Engineer: The target is a response regulator receiver domain-containing protein from Christiangramia, with this sequence: MTEKIAVIDDDEVYQMIISRYIEKSSAFKQAEYYQFPKEALKYYIENKDNLPSVMLLDINMPLMDGWQFLEALQSQFPDVHDHTKIYIVTSSIAFSDKERFENFPKLAGFLSKPLNVEKLKEIGGSQK

The starting design is a 63-residue minibinder: MKIRFFVKTKDMPRTSRELKRIAAKNGMVAFLPIVKVMSPDEVEAEATFISDEEFARQMAAYQ

Backbone model:
């Protein structure tokens, strides 16, 4: 069972759906939801001990996209991947996003929305 | 329905669980994102409540 998952995604409907699936999965002790990536980044900079064990990071967000967020997070915490499994999540996997994903070899995965309960169990380390 | 309020950062897990419990007793789904970080110790959260029926419609439409 994973200690904490964070979901960073500006889509309110998706966040409501994924929060229900996260609860159904029983794979996580805590869940945090951020609709504004800059606020998530601010929180972790100010509370570095609260970095999640798993992060689901959307790409297409206004003002700061997921790649910009990831670069800022890695700059602030160069060892973040030792403690946090970061998954890039997107509704449409473009060729350019796949290519960019390869520039971040420490990411845990690159996933297409929507995620289901079984995928969340796998991410959280639950047995099948 | 949406309600914004300030809450201590350490109380977010308990607050989220309690709101979800209350919502479930009333046929609703609750969800509690952080919308602003005020300090290391305090955040602004926005509780969103929708009926089980509306949530089911949104889930069906999302797929």
């Amino acid at each position: 069972m994973t200690e904490k998952i964070a979901v960073i995604d500006d889509d309110e409907v998706y966040q409501m759906i994924i929060s229900r699936y996260i609860e159904k999965s029983s794979a996580f002790k805590q869940a945090e939801y951020y609709q504004f990536p800059k606020e998530a980044l601010k929180y972790y900079i100010e509370n570095k001990d609260n970095l999640p064990s798993v992060m689901l990071l959307d790409i297409n967000m206004p003002l700061m996209d997921g790649w910009q967020f990831l670069e800022a997070l890695q700059s602030q915490f160069p060892d973040v991947h030792d403690h946090t499994k970061i998954y890039i999540v997107t509704s449409s996997i473009a060729f350019s996003d796949k290519e960019r994903f390869e520039n971040f070899p420490k990411l845990a995965g690159f996933l297409s929305k929507p995620l289901n309960v079984e995928k969340l169990k796998e991410i959280g380390g639950s047995q099948k | 329905m949406k309600i914004r309020f300030f809450v201590k950062t350490k109380d977010m897990p308990r607050t989220s669980r309690e709101l979800k419990r209350i919502a479930a007793k009333n046929g609703m789904v609750a969800f509690l994102p952080i919308v602003k970080v005020m300090s290391p110790d305090e955040v602004e959260a926005e509780a969103t409540f929708i009926s089980d029926e509306e949530f089911a419609r949104q889930m069906a439409a999302y797929q």

How does it sit on the target?

Analyst: Its second strand pairs with a target strand, through a backbone hydrogen bond from binder I34 to target Y33. Nearby, binder F31 rests against target Q15, M16, S19 and Y33. The binder's second helix lays F55, Q58, M59 and Y62 over the target helix bearing V13, I17 and Y21, while binder K2 and K20 form salt bridges with target E12 and E23, respectively. All structures and outcomes here are computed predictions, untested by experiment.

Engineer: Should I expect F31→W with V37→D to leave binding intact, or change it?

Analyst: Change it for the worse, by prediction. In the starting design, F31 sits against target M16 and Y33, while V37 touches target K42 and Y43 and hydrogen-bonds through its backbone to E39 and K42. The candidate has no reliable placement. Aspartate might be repelled by target E39, but its effect cannot be separated from tryptophan's.

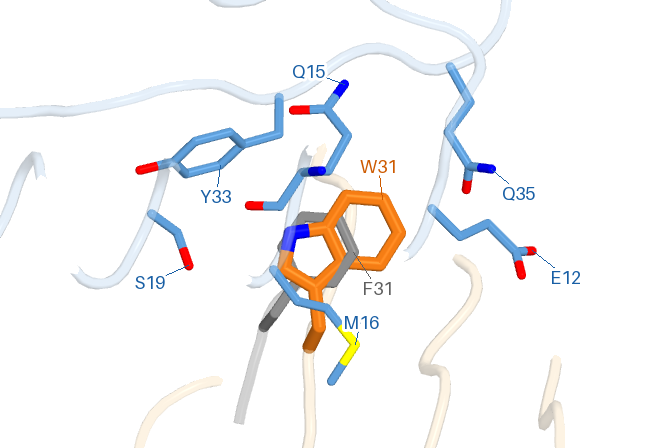
F31→W, with the old side chain in gray, the new one in orange, and target residues including Q15, M16, S19 and Y33 in blue. In every panel, a dashed line is a polar contact in that particular model; the text goes by what most predictions agree on, which may be fewer bonds.

Engineer: Would F31→I be considered an affinity-maturing change?

Analyst: No, predicted affinity stays about flat. Isoleucine keeps target Q15, M16 and Y33 but gives up S19, and binder M59 loses target Y21. A smaller hydrophobic side chain apparently does much of the ring's job. The starting design remains the incumbent, the best so far.

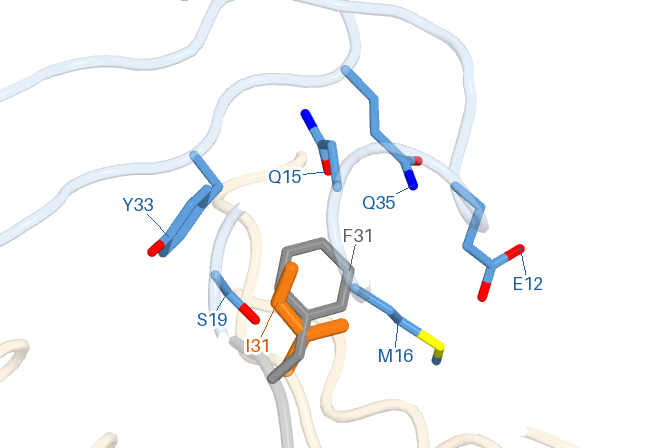
F31→I beside target Q15, M16, S19 and Y33.

Engineer: Imagine a version that differs from the incumbent only by F31→W and P33→I. How would its affinity compare?

Analyst: It is predicted to be comparable, so neither mutation is kept. Binder P33 normally lies against target Y33 and Q35, next to the patch F31 covers. The candidate's position on the target is uncertain, so contacts cannot explain why the pair is tolerated.

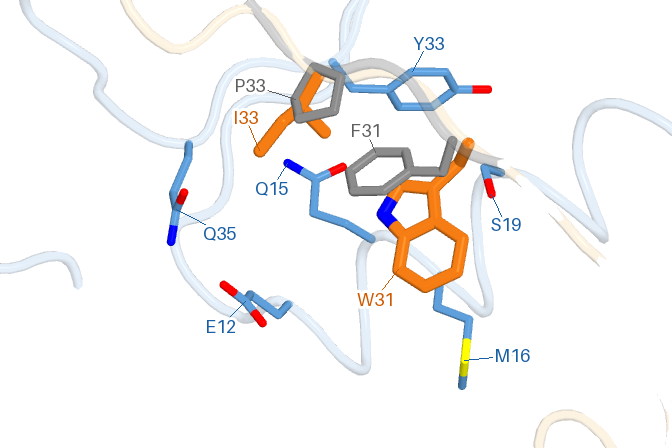
F31→W and P33→I with target Q15, M16, Y33 and Q35.

Engineer: Should I expect V37→L to leave binding intact?

Analyst: No, modelled binding gets worse. Valine nestles against target K42 and Y43, whereas the leucine version has no dependable arrangement. Valine's short, branched shape suits strands, so leucine may disturb either the fit or the backbone hydrogen bonds there.

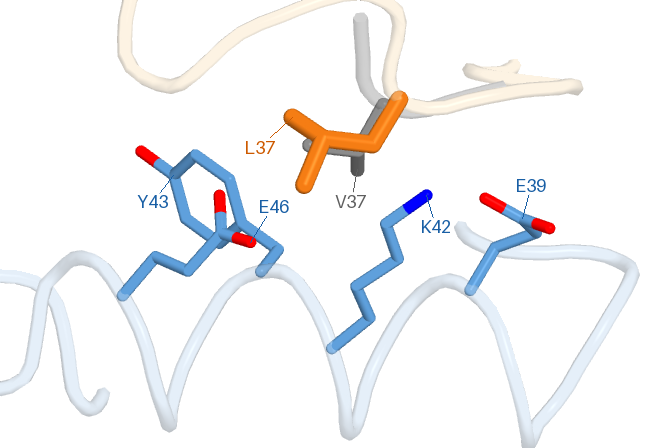
V37→L near target E39, K42, Y43 and E46.

Engineer: Would T9→K count as affinity maturation?

Analyst: Yes, predicted affinity rises, and this candidate becomes the incumbent. Threonine, in the binder's first helix, touches target Y43. Lysine preserves that contact and adds a salt bridge to target E32. The new charge pair seems to outweigh the closeness of target K4, also positive, and the loss of packing from binder K20 to target E23 and binder Y62 to target V13.

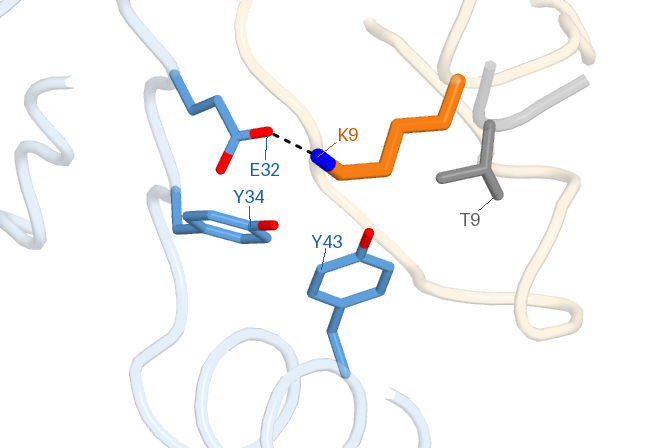
T9→K beside target E32, Y34 and Y43.

Engineer: Suppose the only differences from that incumbent are I34→F and K36→F. How does affinity compare?

Analyst: It is computed to be far lower. Binder I34 makes backbone hydrogen bonds with target Y33 and Q35 and leans on Y34, while binder K36 touches target E39. No trustworthy complex emerges for the candidate. Two bulky rings may upset the strand pairing, though either could be responsible.

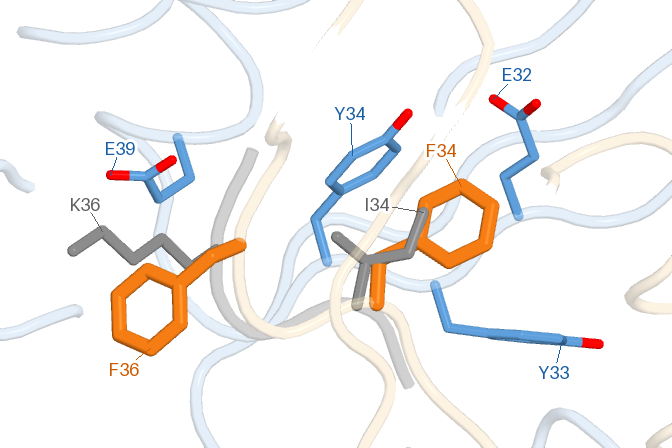
I34→F and K36→F with target E32, Y33, Y34 and E39.

Engineer: Would K9→L with V29→S leave binding as it is, or change it?

Analyst: The prediction is a change for the worse. Leucine cannot reproduce the salt bridge from K9 to target E32, and V29, on the binder's second strand, only grazes target M16 and R20. The missing charge is a plausible cause, but the mutations come together and the new contacts are unresolved.

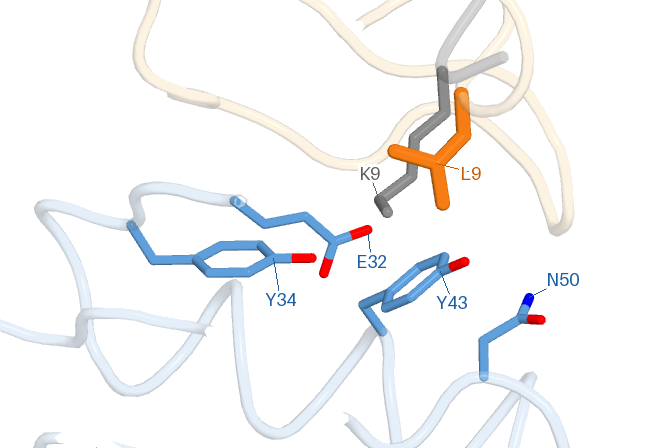
K9→L near target E32, Y34, Y43 and N50.

Engineer: Would F6→K with P33→R be an affinity-maturing change?

Analyst: Yes, by a large predicted margin, and both pass into the incumbent. Arginine retains proline's contacts with target Y33 and Q35, lies against E12 and forms a salt bridge with it, and hydrogen-bonds to Q15 and the backbone of D10. Binder V35 shifts from target F36 to Q35. Position 6, on the first strand, has no lasting target contact before or after. Arginine's match to this acidic patch is thus the likelier explanation, although it is not isolated here.

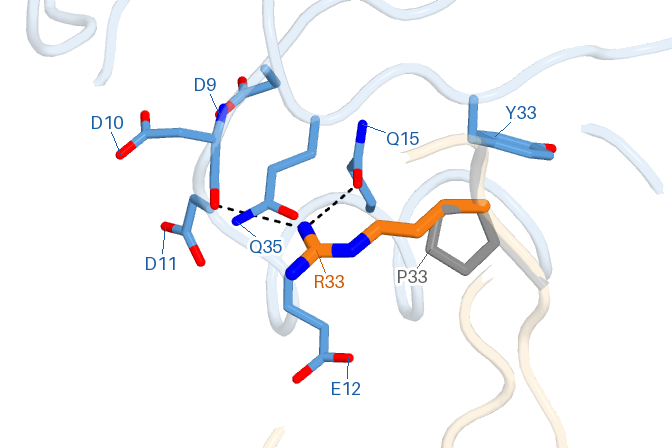
P33→R among target D10, E12, Q15, Y33 and Q35.

Engineer: Imagine the incumbent with just K9→V and Y62→H. Where would its affinity stand?

Analyst: Far lower, as modelled. Valine removes the charge that pairs with target E32, and histidine replaces a larger ring that covers target Y14, I17 and P114. Separate parts of the interface may weaken at once, but the candidate cannot be placed with enough certainty to tell.

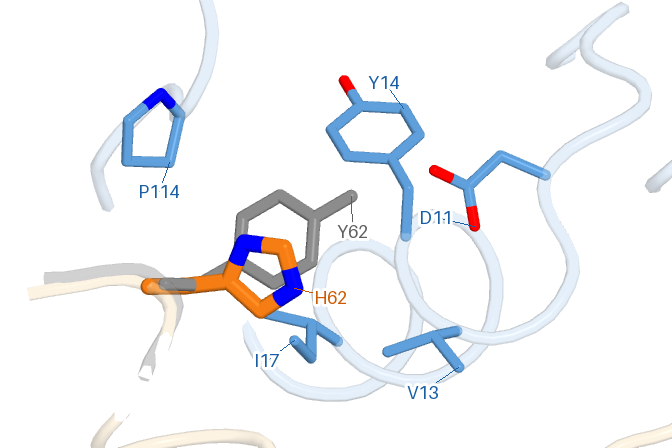
Y62→H, laid onto the earlier design's pose, with target V13, Y14, I17 and P114.

Engineer: Should I expect F31→N with V35→Y to alter binding?

Analyst: Yes, it is predicted to be much worse. Asparagine keeps target M16 and hydrogen-bonds to S19, but lets go of Q15 and Y33. Tyrosine at 35 meets target F36 instead of Q35, and binder I34 loses its backbone bond to target Q35. Reduced hydrophobic cover and looser strand pairing could both contribute, despite some added packing elsewhere.

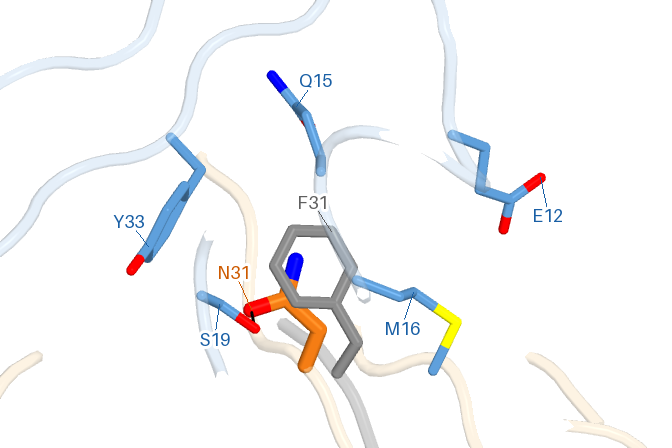
F31→N beside target Q15, M16, S19 and Y33.

Engineer: Does R33→F mature affinity?

Analyst: No, it sharply erodes computed affinity. Phenylalanine touches target Q15, M16 and Y33, but cannot supply arginine's salt bridge to E12 or its hydrogen bonds. Binder F31 also loses target Q15, S19 and Y33, as though the two rings compete for one surface. This single mutation supports the idea that arginine itself matters.

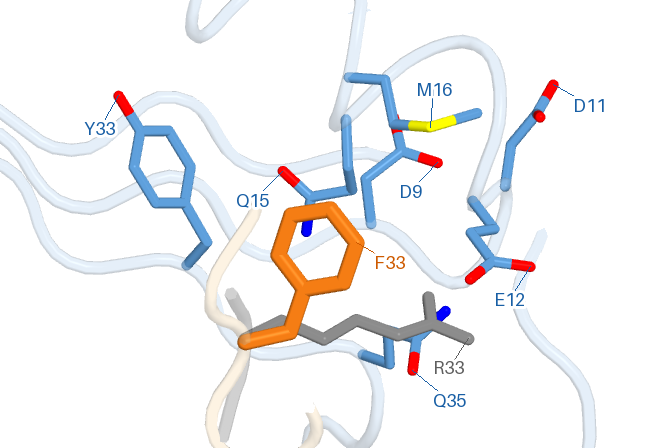
R33→F with target E12, Q15, M16, Y33 and Q35.

Engineer: How would a version differing only by F31→W and E46→T compare?

Analyst: Its expected affinity is far lower. Tryptophan contacts target E12 and M16, leaving Q15, S19 and Y33, and binder R33 also loses target Y33. On the third strand, threonine removes the like-charge pairing of binder E46 with target E12, but makes no stable contact. A poor fit of the larger ring may outweigh that relief, though threonine could share the blame.

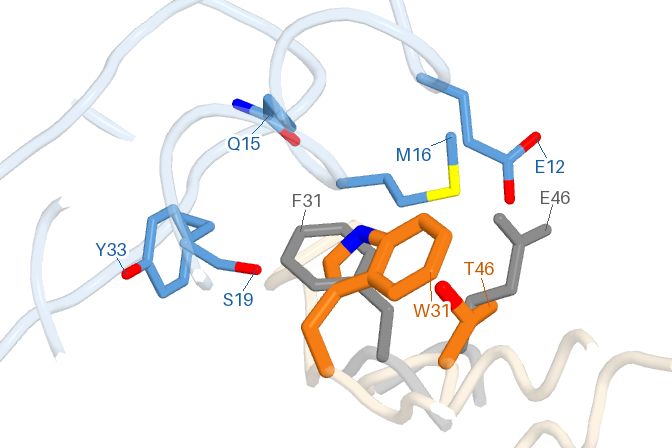
F31→W and E46→T near target E12, Q15, M16 and Y33.

Engineer: Should K36→I with E46→Q leave binding intact, or change it?

Analyst: Change it for the better, by prediction, and this candidate is the new incumbent. Glutamine replaces a negative charge beside target E12 with a hydrogen bond to it. Isoleucine only brushes target E39, where lysine makes fuller contact, and binder V35 returns from target Q35 to F36. Turning repulsion into a hydrogen bond is the clearest rationale, but isoleucine's preference for strands could help too.

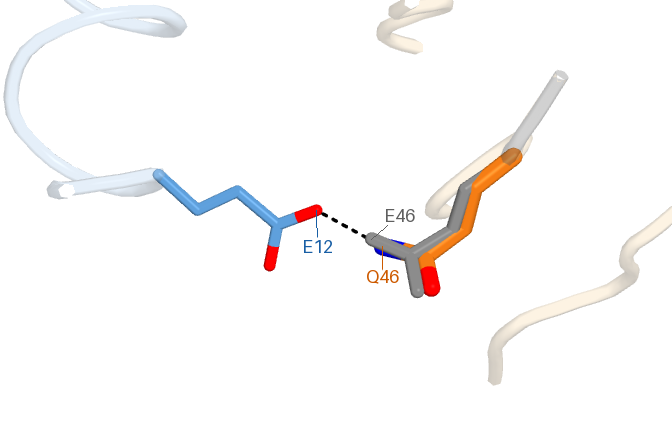
E46→Q beside target E12.

Engineer: Would F31→W with I36→K be considered affinity-maturing?

Analyst: No, modelled affinity drops steeply. Tryptophan again holds only target E12 and M16, whereas phenylalanine also reaches Q15, S19 and Y33. Binder R33 loses its bond to the target D10 backbone, and binder V35 loses target F36. Either residue at 36 merely skims target E39, so suspicion falls on tryptophan. Its earlier tolerance alongside P33→I suggests that any cost depends on its neighbors.

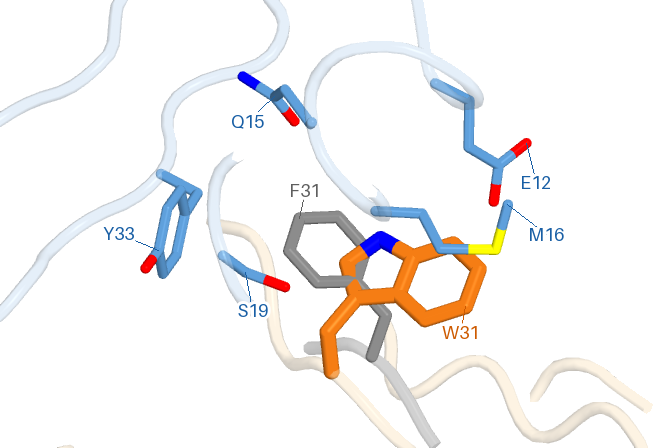
F31→W with target E12, Q15, M16, S19 and Y33.

Engineer: Picture the incumbent with R33→Y and F55→R. How does its affinity compare?

Analyst: It is predicted to be far lower. Tyrosine cannot form the salt bridge to target E12, and arginine at 55 puts a charge where a ring covers target M16, I17 and the positive R20. Both look chemically unfavorable, but with no credible structure for the candidate, that remains an inference.

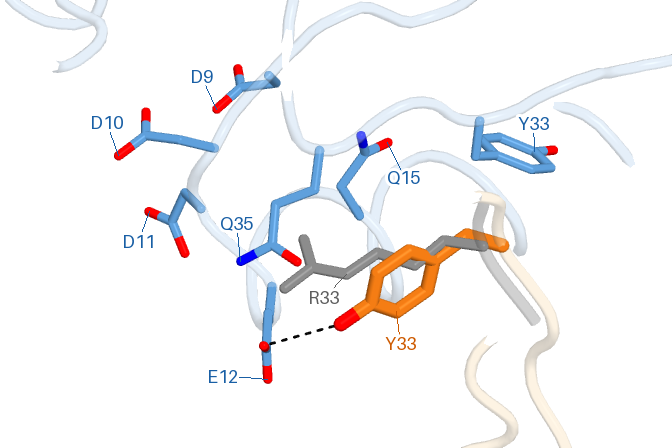
R33→Y among target D10, E12, Q15, Y33 and Q35.

Engineer: Should I expect Y62→N to change binding?

Analyst: The prediction leaves it roughly intact, and the incumbent keeps its tyrosine. Asparagine still touches target I17 but gives up Y14 and P114. Those ring contacts at the end of the second helix appear dispensable when the rest of the interface is in place.

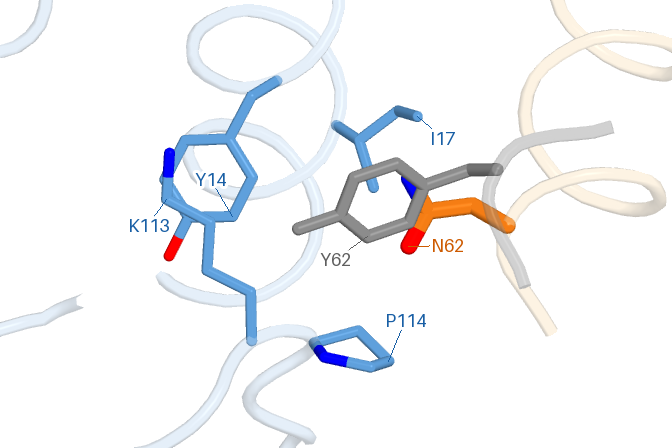
Y62→N near target Y14, I17, K113 and P114.

Engineer: Is K9→V on its own an affinity-maturing change?

Analyst: No, it erodes predicted affinity. Valine maintains contact with target Y43 and avoids the like charge of K4, but forfeits the salt bridge to E32. Together with the threonine and leucine results, this suggests that packing alone is worth less here than packing with a positive charge.

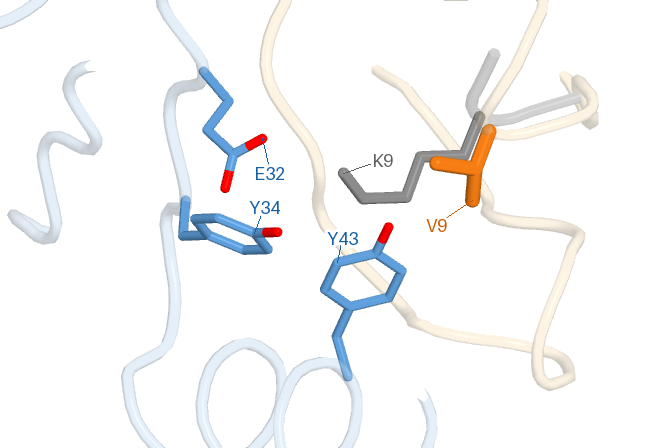
K9→V beside target E32, Y34 and Y43.

Engineer: And how would a version with both K9→V and Y62→V compare with the incumbent?

Analyst: Its computed affinity is far lower, a larger fall than for K9→V alone. The bridge to target E32 and the ring over target Y14, I17 and P114 are both removed, and the binding arrangement is uncertain. Since asparagine at 62 is tolerated, either valine suits this helix poorly or tyrosine matters more once K9 is gone.

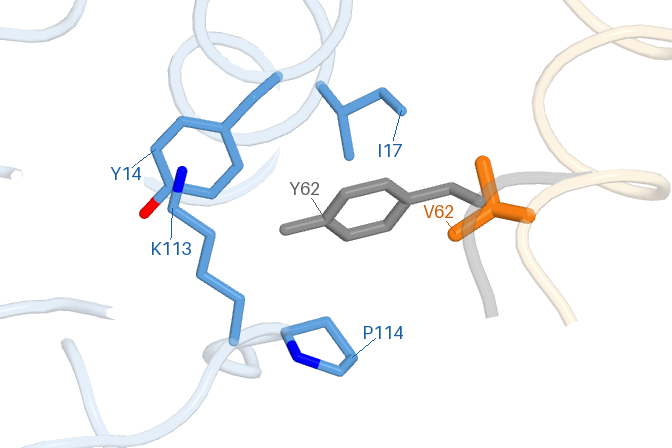
Y62→V, laid onto the earlier design's pose, with target Y14, I17, K113 and P114.

Engineer: Should F31→N with I36→N leave binding intact, or change it?

Analyst: Change it greatly for the worse, as modelled. Asparagine at 31 keeps only target M16 and a hydrogen bond to S19, while binder R33 loses its salt bridge to target E12 and its bond to the D10 backbone. Position 36 stays at the fringe of target E39. F31 may therefore help position R33, though the paired mutations leave that unproven.

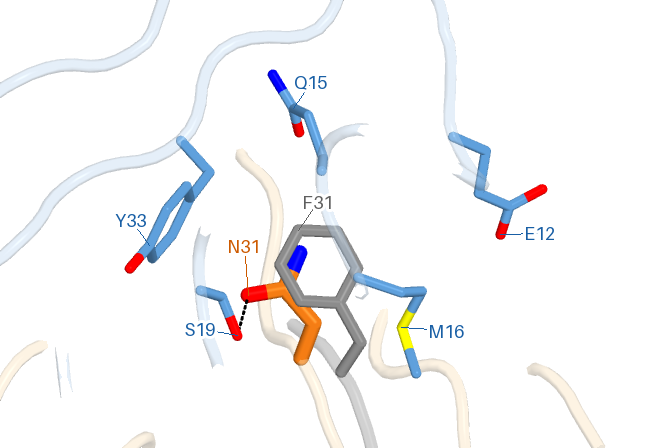
F31→N with target E12, Q15, M16, S19 and Y33.

Engineer: Which design comes out best overall?

Analyst: The one carrying F6→K, T9→K, P33→R, K36→I and E46→Q. It is predicted to bind far better than the start, with a confidently modelled interface. Its sequence is: MKIRFKVKKKDMPRTSRELKRIAAKNGMVAFLRIVIVMSPDEVEAQATFISDEEFARQMAAYQ

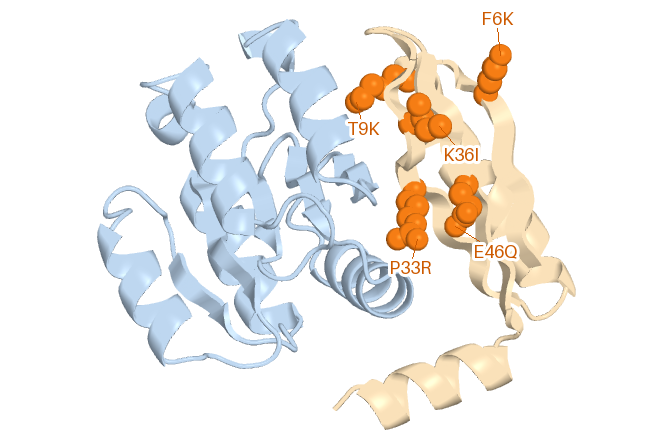
The whole final complex, with the target in pale blue, the binder in pale orange, and side chains that differ from the start as orange spheres.

Engineer: So what does this target want from a binder?

Analyst: The predictions favor a paired strand flanked by partners for the target's acidic residues. Binder I34 bonds to the backbone of target Y33 and Q35, and a compact valine at 37 fits against target Y43. Lysine suits position 9, opposite target E32, and arginine suits 33, where it reaches target D10, E12 and Q15. Neutral glutamine at 46, beside target E12, is favored in combination with isoleucine at 36.

Position 31 does best with a moderately sized hydrophobic side chain: phenylalanine, or equally isoleucine in the starting design. Binder F55 and M59 cover the helix around target I17, while position 62 can accept asparagine.

The predictions argue against replacing K9 or R33 with hydrophobic residues, or lengthening V37 to leucine. Less certainly, because the evidence comes from paired mutations, they also discourage asparagine or tryptophan at 31 alongside R33, bulky rings at 34 and 36, aspartate at 37, and arginine at 55.